User: The target is a DUF3013 family protein from Lapidilactobacillus.

Target sequence: MDMLSYFDEQIEALDFAGDLNVNWDQDIRSFELEILMTGQTNQLEIEDQEGALKDDEVQYDDAILIYDETKVDGREYADNYLTTIAFNGRQGLSRAIAQGLFAYLKDLLDDGMSDFLDFLDPEMSVATFQLDWDQTAFTQHVQQAEEQGITDFLSYPKY

Starting minibinder sequence: SSPHEELIEAIEEYVEALGEEVRVEIYVYRNEVTGGVRILIIIEGEREARDLVADRIIEIVEDRFPKAKLLISKKPDGTLHLDVYESREELQ

Structure prediction before any mutation:
């Protein structure tokens, strides 16, 4: 199974209320895993002249870089992403790492969406919102996959 | 002048004092139906300087609009986006 097919399957299996998408950039041998959360502030509810009820739309986006360390140094871009994940392009991506990633993402995105909705609630005293990557929690999910005996690698997608 | 115009002026005064290592762009969007205001602040520069400028701008926003909501996003192109959503309740 290649990395793109695996990511597509895991995204479909993830019961995320927002949008999670994968983009493959074959030129730099990297995936961008894009996270989008959309909500309403409910500051005012006013019908427009055509009768539609309109609210202020609020969008938060973030991304994860998954890069081939034999082609690029993704650490140069670390501050541009929620996190960066390296893989050795000669082997592919460890399926244990990929499984741990999506297991952690379920927790991160469930908690993140709850926090985003609290941020949007005018009765809540939450002034800022940003997703927060917990490297320890991520590593624990990867270790759990490794303890299940997962040792295979996901291959590059076709060029 | 309106409260969001006063906020922008405060940010612009701070930005005028910055060196050339950090660029700041400010965009204002008004929802004509709800009257809500969104202020998008795009900060570009070397990471440490960019983040310090962002922290200072956040302080200016919080001082002037204590009920405003802020989204903080790092973009793949190296910019940092601050989205400021102003509540109409602050205008009442």
């Amino acid at each position: 199974m290649d990395m793109l097919s695996y990511f597509d399957e895991q995204i479909e299996a993830l019961d995320f209320a927002g949008d999670l998408n994968v983009n493959w950039d074959q030129d730099i041998r990297s995936f961008e895993l894009e996270i989008l959360m959309t909500g309403q502030t409910n500051q005012l509810e006013i019908e427009d002249q055509e009768g539609a009820l309109k609210d202020d739309e609020v969008q938060y986006d973030d991304a994860i870089l998954i890069y081939d360390e034999t082609k690029v140094d993704g650490r140069e871009y670390a501050d541009n992403y929620l996190t960066t994940i390296a893989f050795n392009g000669r082997q592919g991506l460890s399926r244990a790492i990929a499984q741990g990633l999506f297991a952690y993402l379920k927790d991160l995105l469930d908690d993140g969406m709850s926090d985003f909705l609290d941020f949007l609630d005018p009765e809540m005293s939450v002034a800022t919102f940003q997703l927060d990557w917990d490297q320890t929690a991520f590593t624990q999910h990867v270790q759990q996959a490794e303890e299940q005996g997962i040792t295979d690698f996901l291959s590059y997608p076709k060029y | 002048s309106s409260p969001h115009e006063e906020l922008i002026e405060a940010i612009e005064e701070y930005v005028e004092a910055l060196g050339e290592e950090v660029r700041v762009e400010i965009y204002v969007y008004r929802n004509e139906v709800t009257g809500g205001v969104r202020i998008l602040i795009i900060i570009e520069g070397e990471r440490e300087a960019r983040d310090l400028v962002a922290d200072r701008i956040i302080e200016i926003v919080e001082d002037r609009f204590p009920k405003a909501k802020l989204l903080i996003s790092k973009k793949p192109d190296g910019t940092l986006h601050l989205d400021v959503y102003e509540s109409r309740e602050e205008l009442q």

Reply: All structures and outcomes here are computed predictions of the binding interface, not measurements.

User: What does Pro76Asn do in the binder?

Reply: Predicted binding is weaker. This loop proline rests against target Tyr81, and its backbone hydrogen-bonds to target Asn80. With asparagine, the binder cannot be placed reliably. Proline's rigid ring may hold the loop in shape for those contacts.

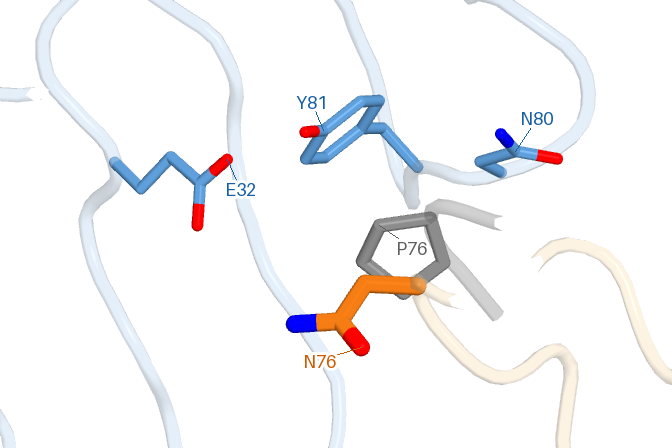
Pro76Asn near target Asn80 and Tyr81, with the old side chain gray, the new one orange and target residues blue. In every panel, a dashed line is a polar contact in that particular model; the text counts only contacts that most of the models share.

User: What about Lys69Met, in the third strand?

Reply: This candidate is a poorer predicted binder. Lys69 lies against target Phe119 and hydrogen-bonds to the target backbone at Phe119, Met124 and Val126. Methionine has a similar shape but lacks the amino group that donates those bonds, which probably explains why its pose is uncertain.

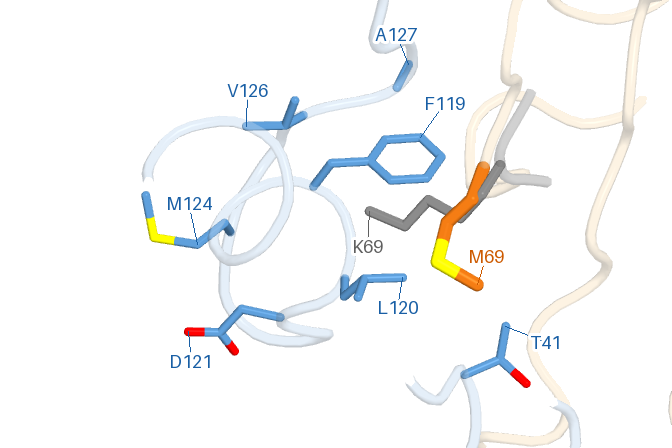
Lys69Met with target Phe119, Met124 and Val126.

User: And Leu71Phe/Pro76Lys/Tyr85Val/Arg88Pro?

Reply: The combination is inferior by the score. In the parent sequence, third-strand Leu71 nestles among target Val58, Tyr60, Phe119 and Phe129, fourth-strand Tyr85 meets target Val58, and loop residue Arg88 grazes target Gln43. Replacing them along with Pro76 leaves no dependable pose, and no single mutation can be blamed.

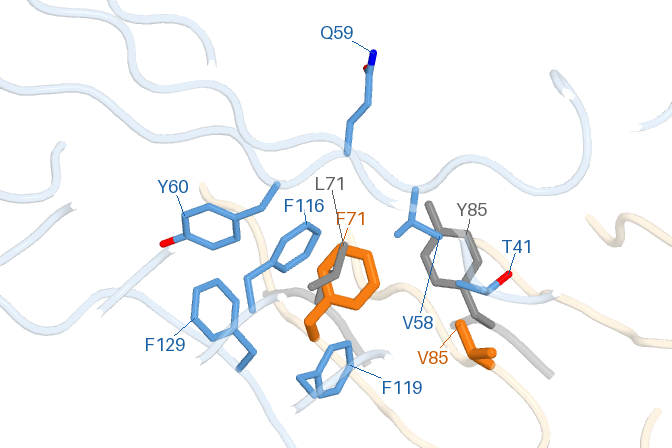
Leu71Phe/Tyr85Val with target Val58, Tyr60, Phe119 and Phe129.

User: How does Leu71Tyr fare alone?

Reply: It weakens predicted binding. Leucine's contacts with that hydrophobic patch give way to an uncertain placement. Tyrosine may be too bulky, and its hydroxyl would be costly to bury without a partner.

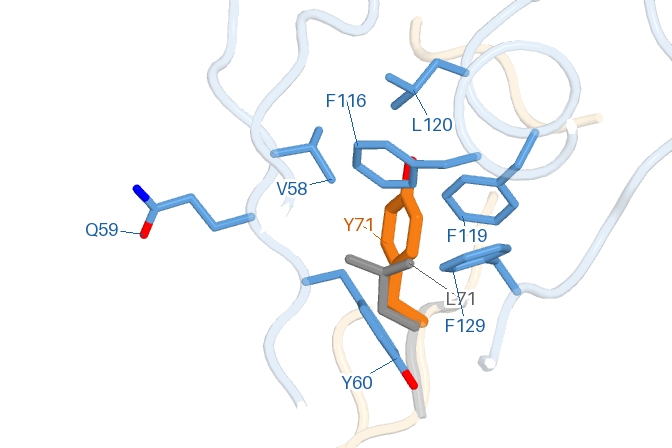
Leu71Tyr overlaid on the parent's pose, with target Val58, Tyr60, Phe119 and Phe129.

User: What happens with Val33Ser?

Reply: Predicted binding is about the same. The loop valine touches target Lys54, whereas serine finds no lasting partner. Elsewhere, binder Arg50 gains a hydrogen bond to the backbone of target Asp79. The valine contact seems dispensable, and the starting design remains the parent sequence.

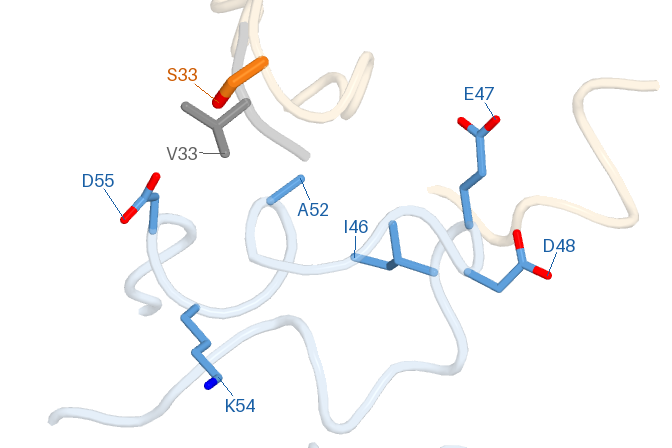
Val33Ser near target Ala52, Lys54 and Asp55.

User: And Arg47Pro, in the second helix?

Reply: This is a better predicted binder and becomes the parent sequence. Proline gives up arginine's salt bridge to target Asp79 but still sits against that residue. Binder Arg50 bonds to the same aspartate's backbone, and binder Leu70 gains contact with target Thr128. Proline may settle the local geometry. The Arg50 bond is unlikely to be the whole reason, since it also appears with Val33Ser.

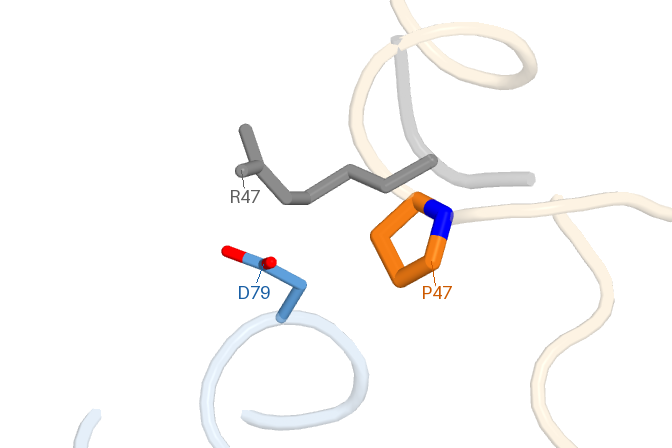
Arg47Pro beside target Asp79.

User: What comes of Glu32Gly/Val33Glu/Leu70Met/Glu90Tyr?

Reply: The candidate is comparable by the score and is not kept. Binder loop positions 32 and 33 have no stable contact before or after, and the new Tyr90 only brushes target Thr41 and Val58. In the third strand, Met70 preserves leucine's contact with target Thr128 and its backbone hydrogen bonds with target Ala127 and Phe129, bonds that involve no side-chain atoms.

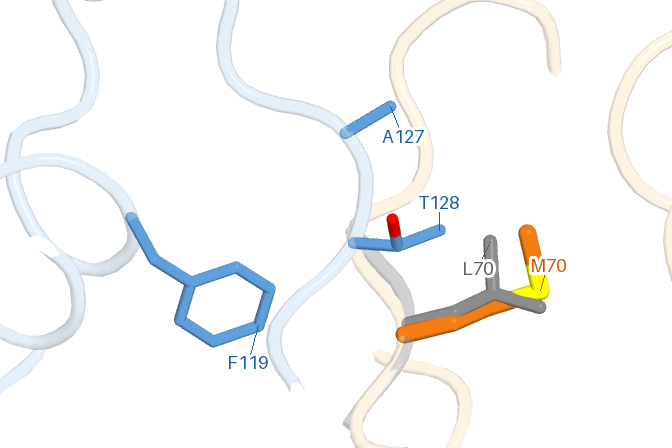
Leu70Met with target Phe119, Ala127 and Thr128.

User: How about Lys75Tyr, further along that strand?

Reply: Predicted binding is essentially unchanged, so lysine stays. Its salt bridge to target Asp61 is replaced by a tyrosine that hydrogen-bonds to and leans against the same residue. The binder shifts, and its Ser73 bonds to that aspartate's backbone. The new contacts plausibly offset the lost charge pair.

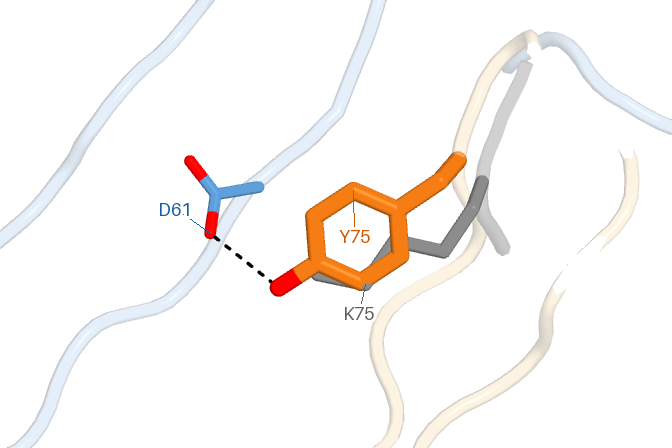
Lys75Tyr beside target Asp61.

User: What does Arg38Trp/Lys69Ala/Lys74Gly/Leu91Tyr do?

Reply: Predicted binding is far weaker. In the parent sequence, Arg38 in the second strand and Leu91 in a loop make no persistent contact, and Lys74 only skims the target. Lys69, however, bonds to the target backbone at Phe119, Asp121, Met124 and Val126. The candidate has no reliable pose. Losing Lys69 is a likely cause, though glycine could also loosen the third strand, and the effects cannot be separated.

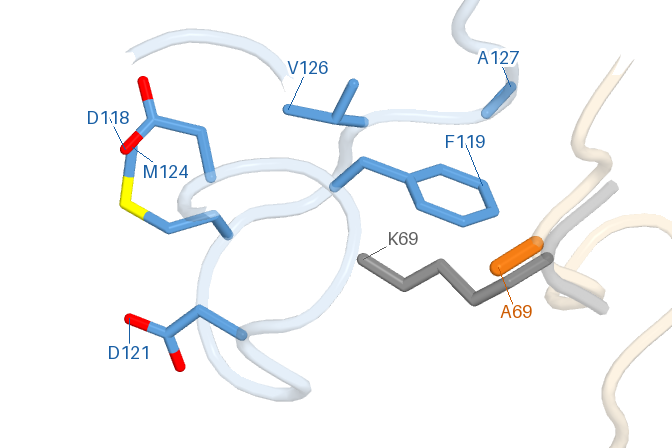
Lys69Ala with target Phe119, Asp121, Met124 and Val126.

User: And Asp77Glu?

Reply: It is inferior by the score. The loop aspartate lightly touches target Asn80, while the longer glutamate holds no contact, and binder Pro76 loses its backbone bond to that asparagine. This loss may outweigh the gains, in which binder Asn31 meets target Leu44 and binder Lys74 bonds to the backbone of target Asp79.

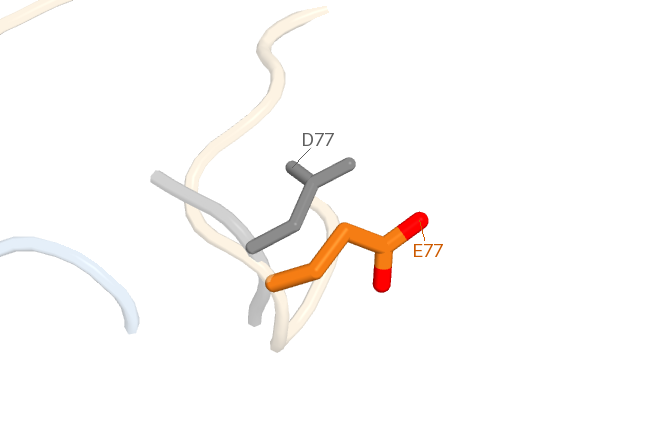
Asp77Glu, with no target residue near enough to draw.

User: What about Pro76Leu?

Reply: The result is a poorer predicted binder. Proline's contacts with target Asn80 and Tyr81 give way to an unresolved pose. Since neither polar asparagine nor hydrophobic leucine substitutes for it, the ring's shape and backbone restraint probably matter more than polarity.

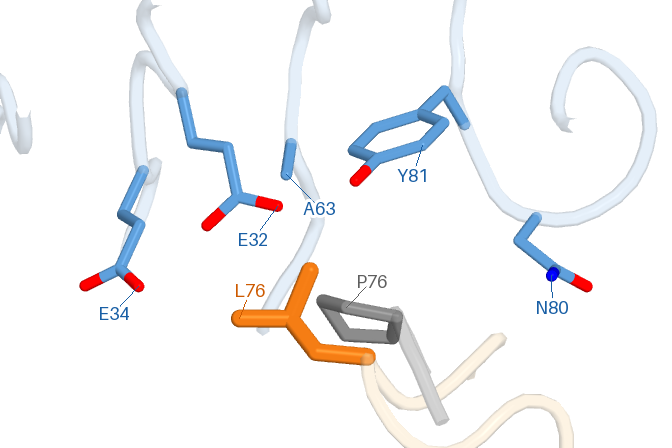
Pro76Leu near target Ala63, Asn80 and Tyr81.

User: How does Lys69Trp compare?

Reply: It is far inferior by the score, with no trustworthy placement. A bulky indole presumably cannot reproduce the way lysine's slender chain lies along target Phe119 while its tip bonds to the surrounding backbone.

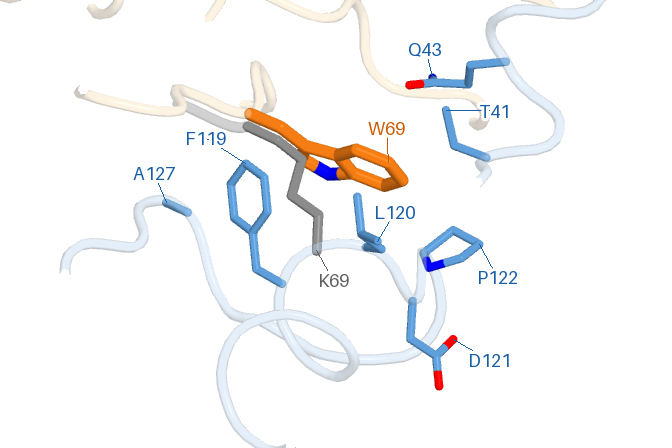
Lys69Trp with target Phe119, Asp121 and Ala127.

User: And Leu70Val?

Reply: Predicted binding is far stronger, and this candidate becomes the parent sequence. Valine keeps the backbone bonds with target Ala127 and Phe129, while the pose shifts and binder Ile72 takes over the contact with target Thr128. Beta-branched valine favors strand geometry more than leucine or methionine does, so it may steady this backbone pairing.

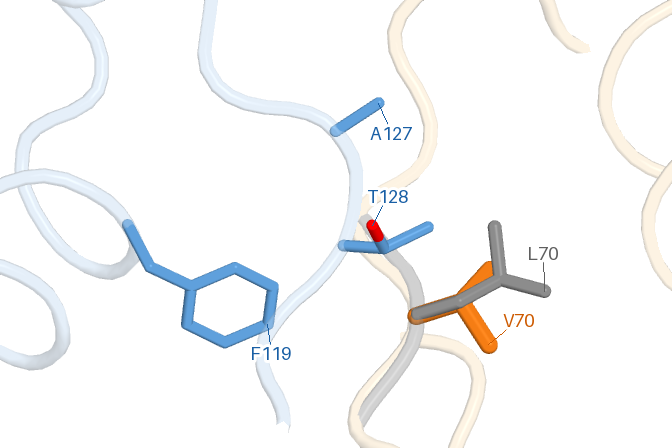
Leu70Val with target Phe119, Ala127 and Thr128.

User: What does Glu62Trp do in the second helix?

Reply: It makes a far poorer predicted binder. Glutamate only just reaches target Ala127 and Thr128, and with tryptophan the pose is undetermined. The large ring may crowd the neighboring backbone pairing.

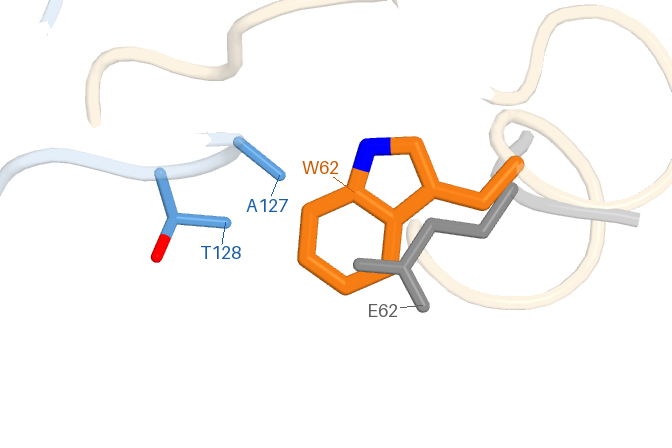
Glu62Trp overlaid on the parent's pose, with target Ala127 and Thr128.

User: How about Ile72His, in the third strand?

Reply: Predicted binding is much weaker. Isoleucine lies against target Thr128 and Gln130 and pairs its backbone with target Phe129. Histidine keeps the Gln130 contact and adds a hydrogen bond there, but loses the rest. Binder Ser73 gains contact with target Tyr60, while binder Lys74 loses its bond to the backbone of target Tyr81. A branched hydrophobic residue seems better at keeping the strand aligned.

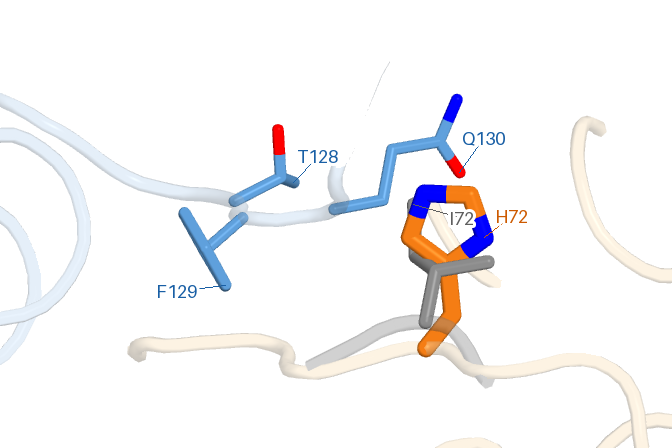
Ile72His with target Thr128, Phe129 and Gln130.

User: And next door, Ser73Met?

Reply: This candidate is superior by the score and is carried forward. Serine scarcely reaches target Tyr60 and Asp61, whereas methionine settles against the tyrosine. Its longer, nonpolar side chain probably extends the hydrophobic contact around binder Leu71.

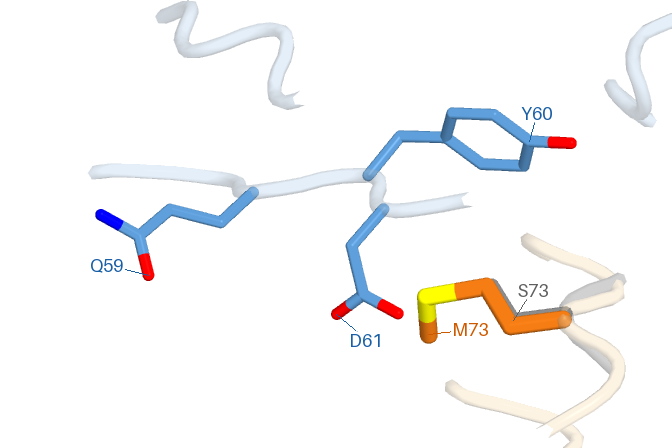
Ser73Met with target Gln59, Tyr60 and Asp61.

User: What happens with Glu62Leu/Glu86Ile/Ser87Thr/Arg88Glu?

Reply: Predicted binding is stronger, making this the parent sequence. Leu62 rests against target Ala127, which glutamate hardly reaches. Binder positions 86 and 87, where the fourth strand runs into a loop, have no stable contact either way, and position 88 loses a glancing touch with target Leu44. Binder Asn31 gains a bond to the backbone of target Asp55, and binder Thr34 meets target Asn42. Leucine may fit where tryptophan is too large, but its contribution is not isolated.

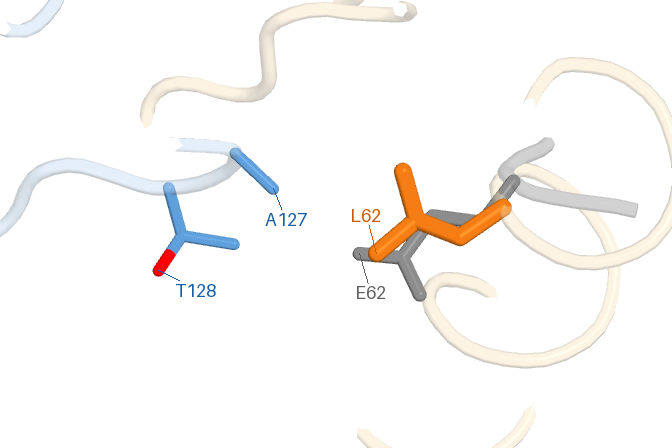
Glu62Leu with target Ala127 and Thr128.

User: And Glu32Asp/Leu71Phe/Ile72Leu/Lys74Ser?

Reply: It is a far poorer predicted binder. Binder Phe71 and Leu72 keep their predecessors' partners, while Ser74 trades lysine's bond to the backbone of target Tyr81 for contact with target Asn80. Binder position 32 loses its faint touch with target Asp55, as binder Asn31 and Thr34 lose hold of target Asp55 and Asn42, respectively. These losses may contribute, but the contacts do not identify which mutation causes so large a drop.

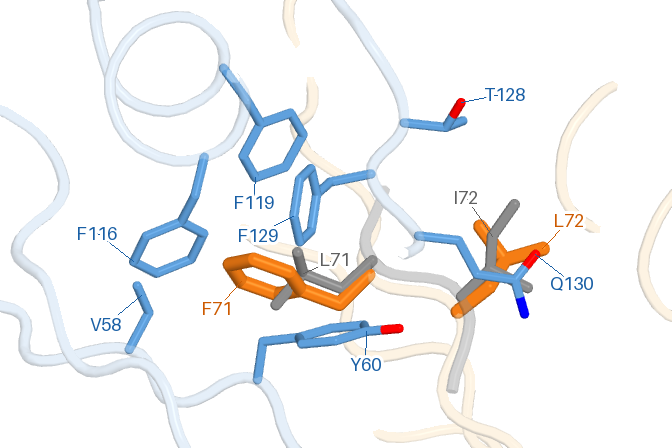
Leu71Phe/Ile72Leu with target Val58, Tyr60, Phe119, Thr128, Phe129 and Gln130.

User: Which candidate is best overall?

Reply: The one carrying Arg47Pro/Glu62Leu/Leu70Val/Ser73Met/Glu86Ile/Ser87Thr/Arg88Glu. It is a far better predicted binder than the start, with a confidently modelled interface.

Its sequence: SSPHEELIEAIEEYVEALGEEVRVEIYVYRNEVTGGVRILIIIEGEPEARDLVADRIIEIVLDRFPKAKVLIMKKPDGTLHLDVYITEEELQ

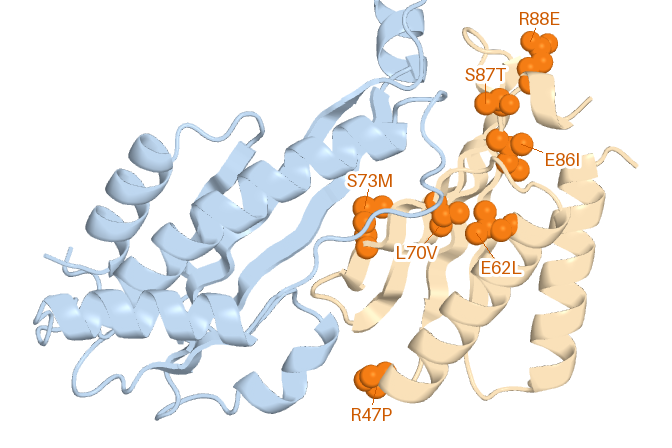
The final complex, with the target pale blue, the binder pale orange and side chains that differ from the start as orange spheres.

User: What does this target want from a binder?

Reply: The predictions favor an interface built on the binder's third strand, its backbone paired with target Ala127 and Phe129. Along that strand, they favor lysine at 69 to bond to the target backbone, beta-branched valine at 70 and isoleucine at 72, leucine at 71 for the patch of target Val58, Tyr60, Phe116, Phe119 and Phe129, and methionine at 73 against target Tyr60. Either lysine or tyrosine at 75 suits target Asp61.

Around the strand, they favor prolines at binder positions 47 and 76, facing target Asp79 to Tyr81, and, less certainly, leucine at 62. Binder position 33 is tolerant. They disfavor replacing binder Lys69 or Pro76, aromatic rings at 71, histidine at 72, tryptophan at 62 and lengthening Asp77 to glutamate.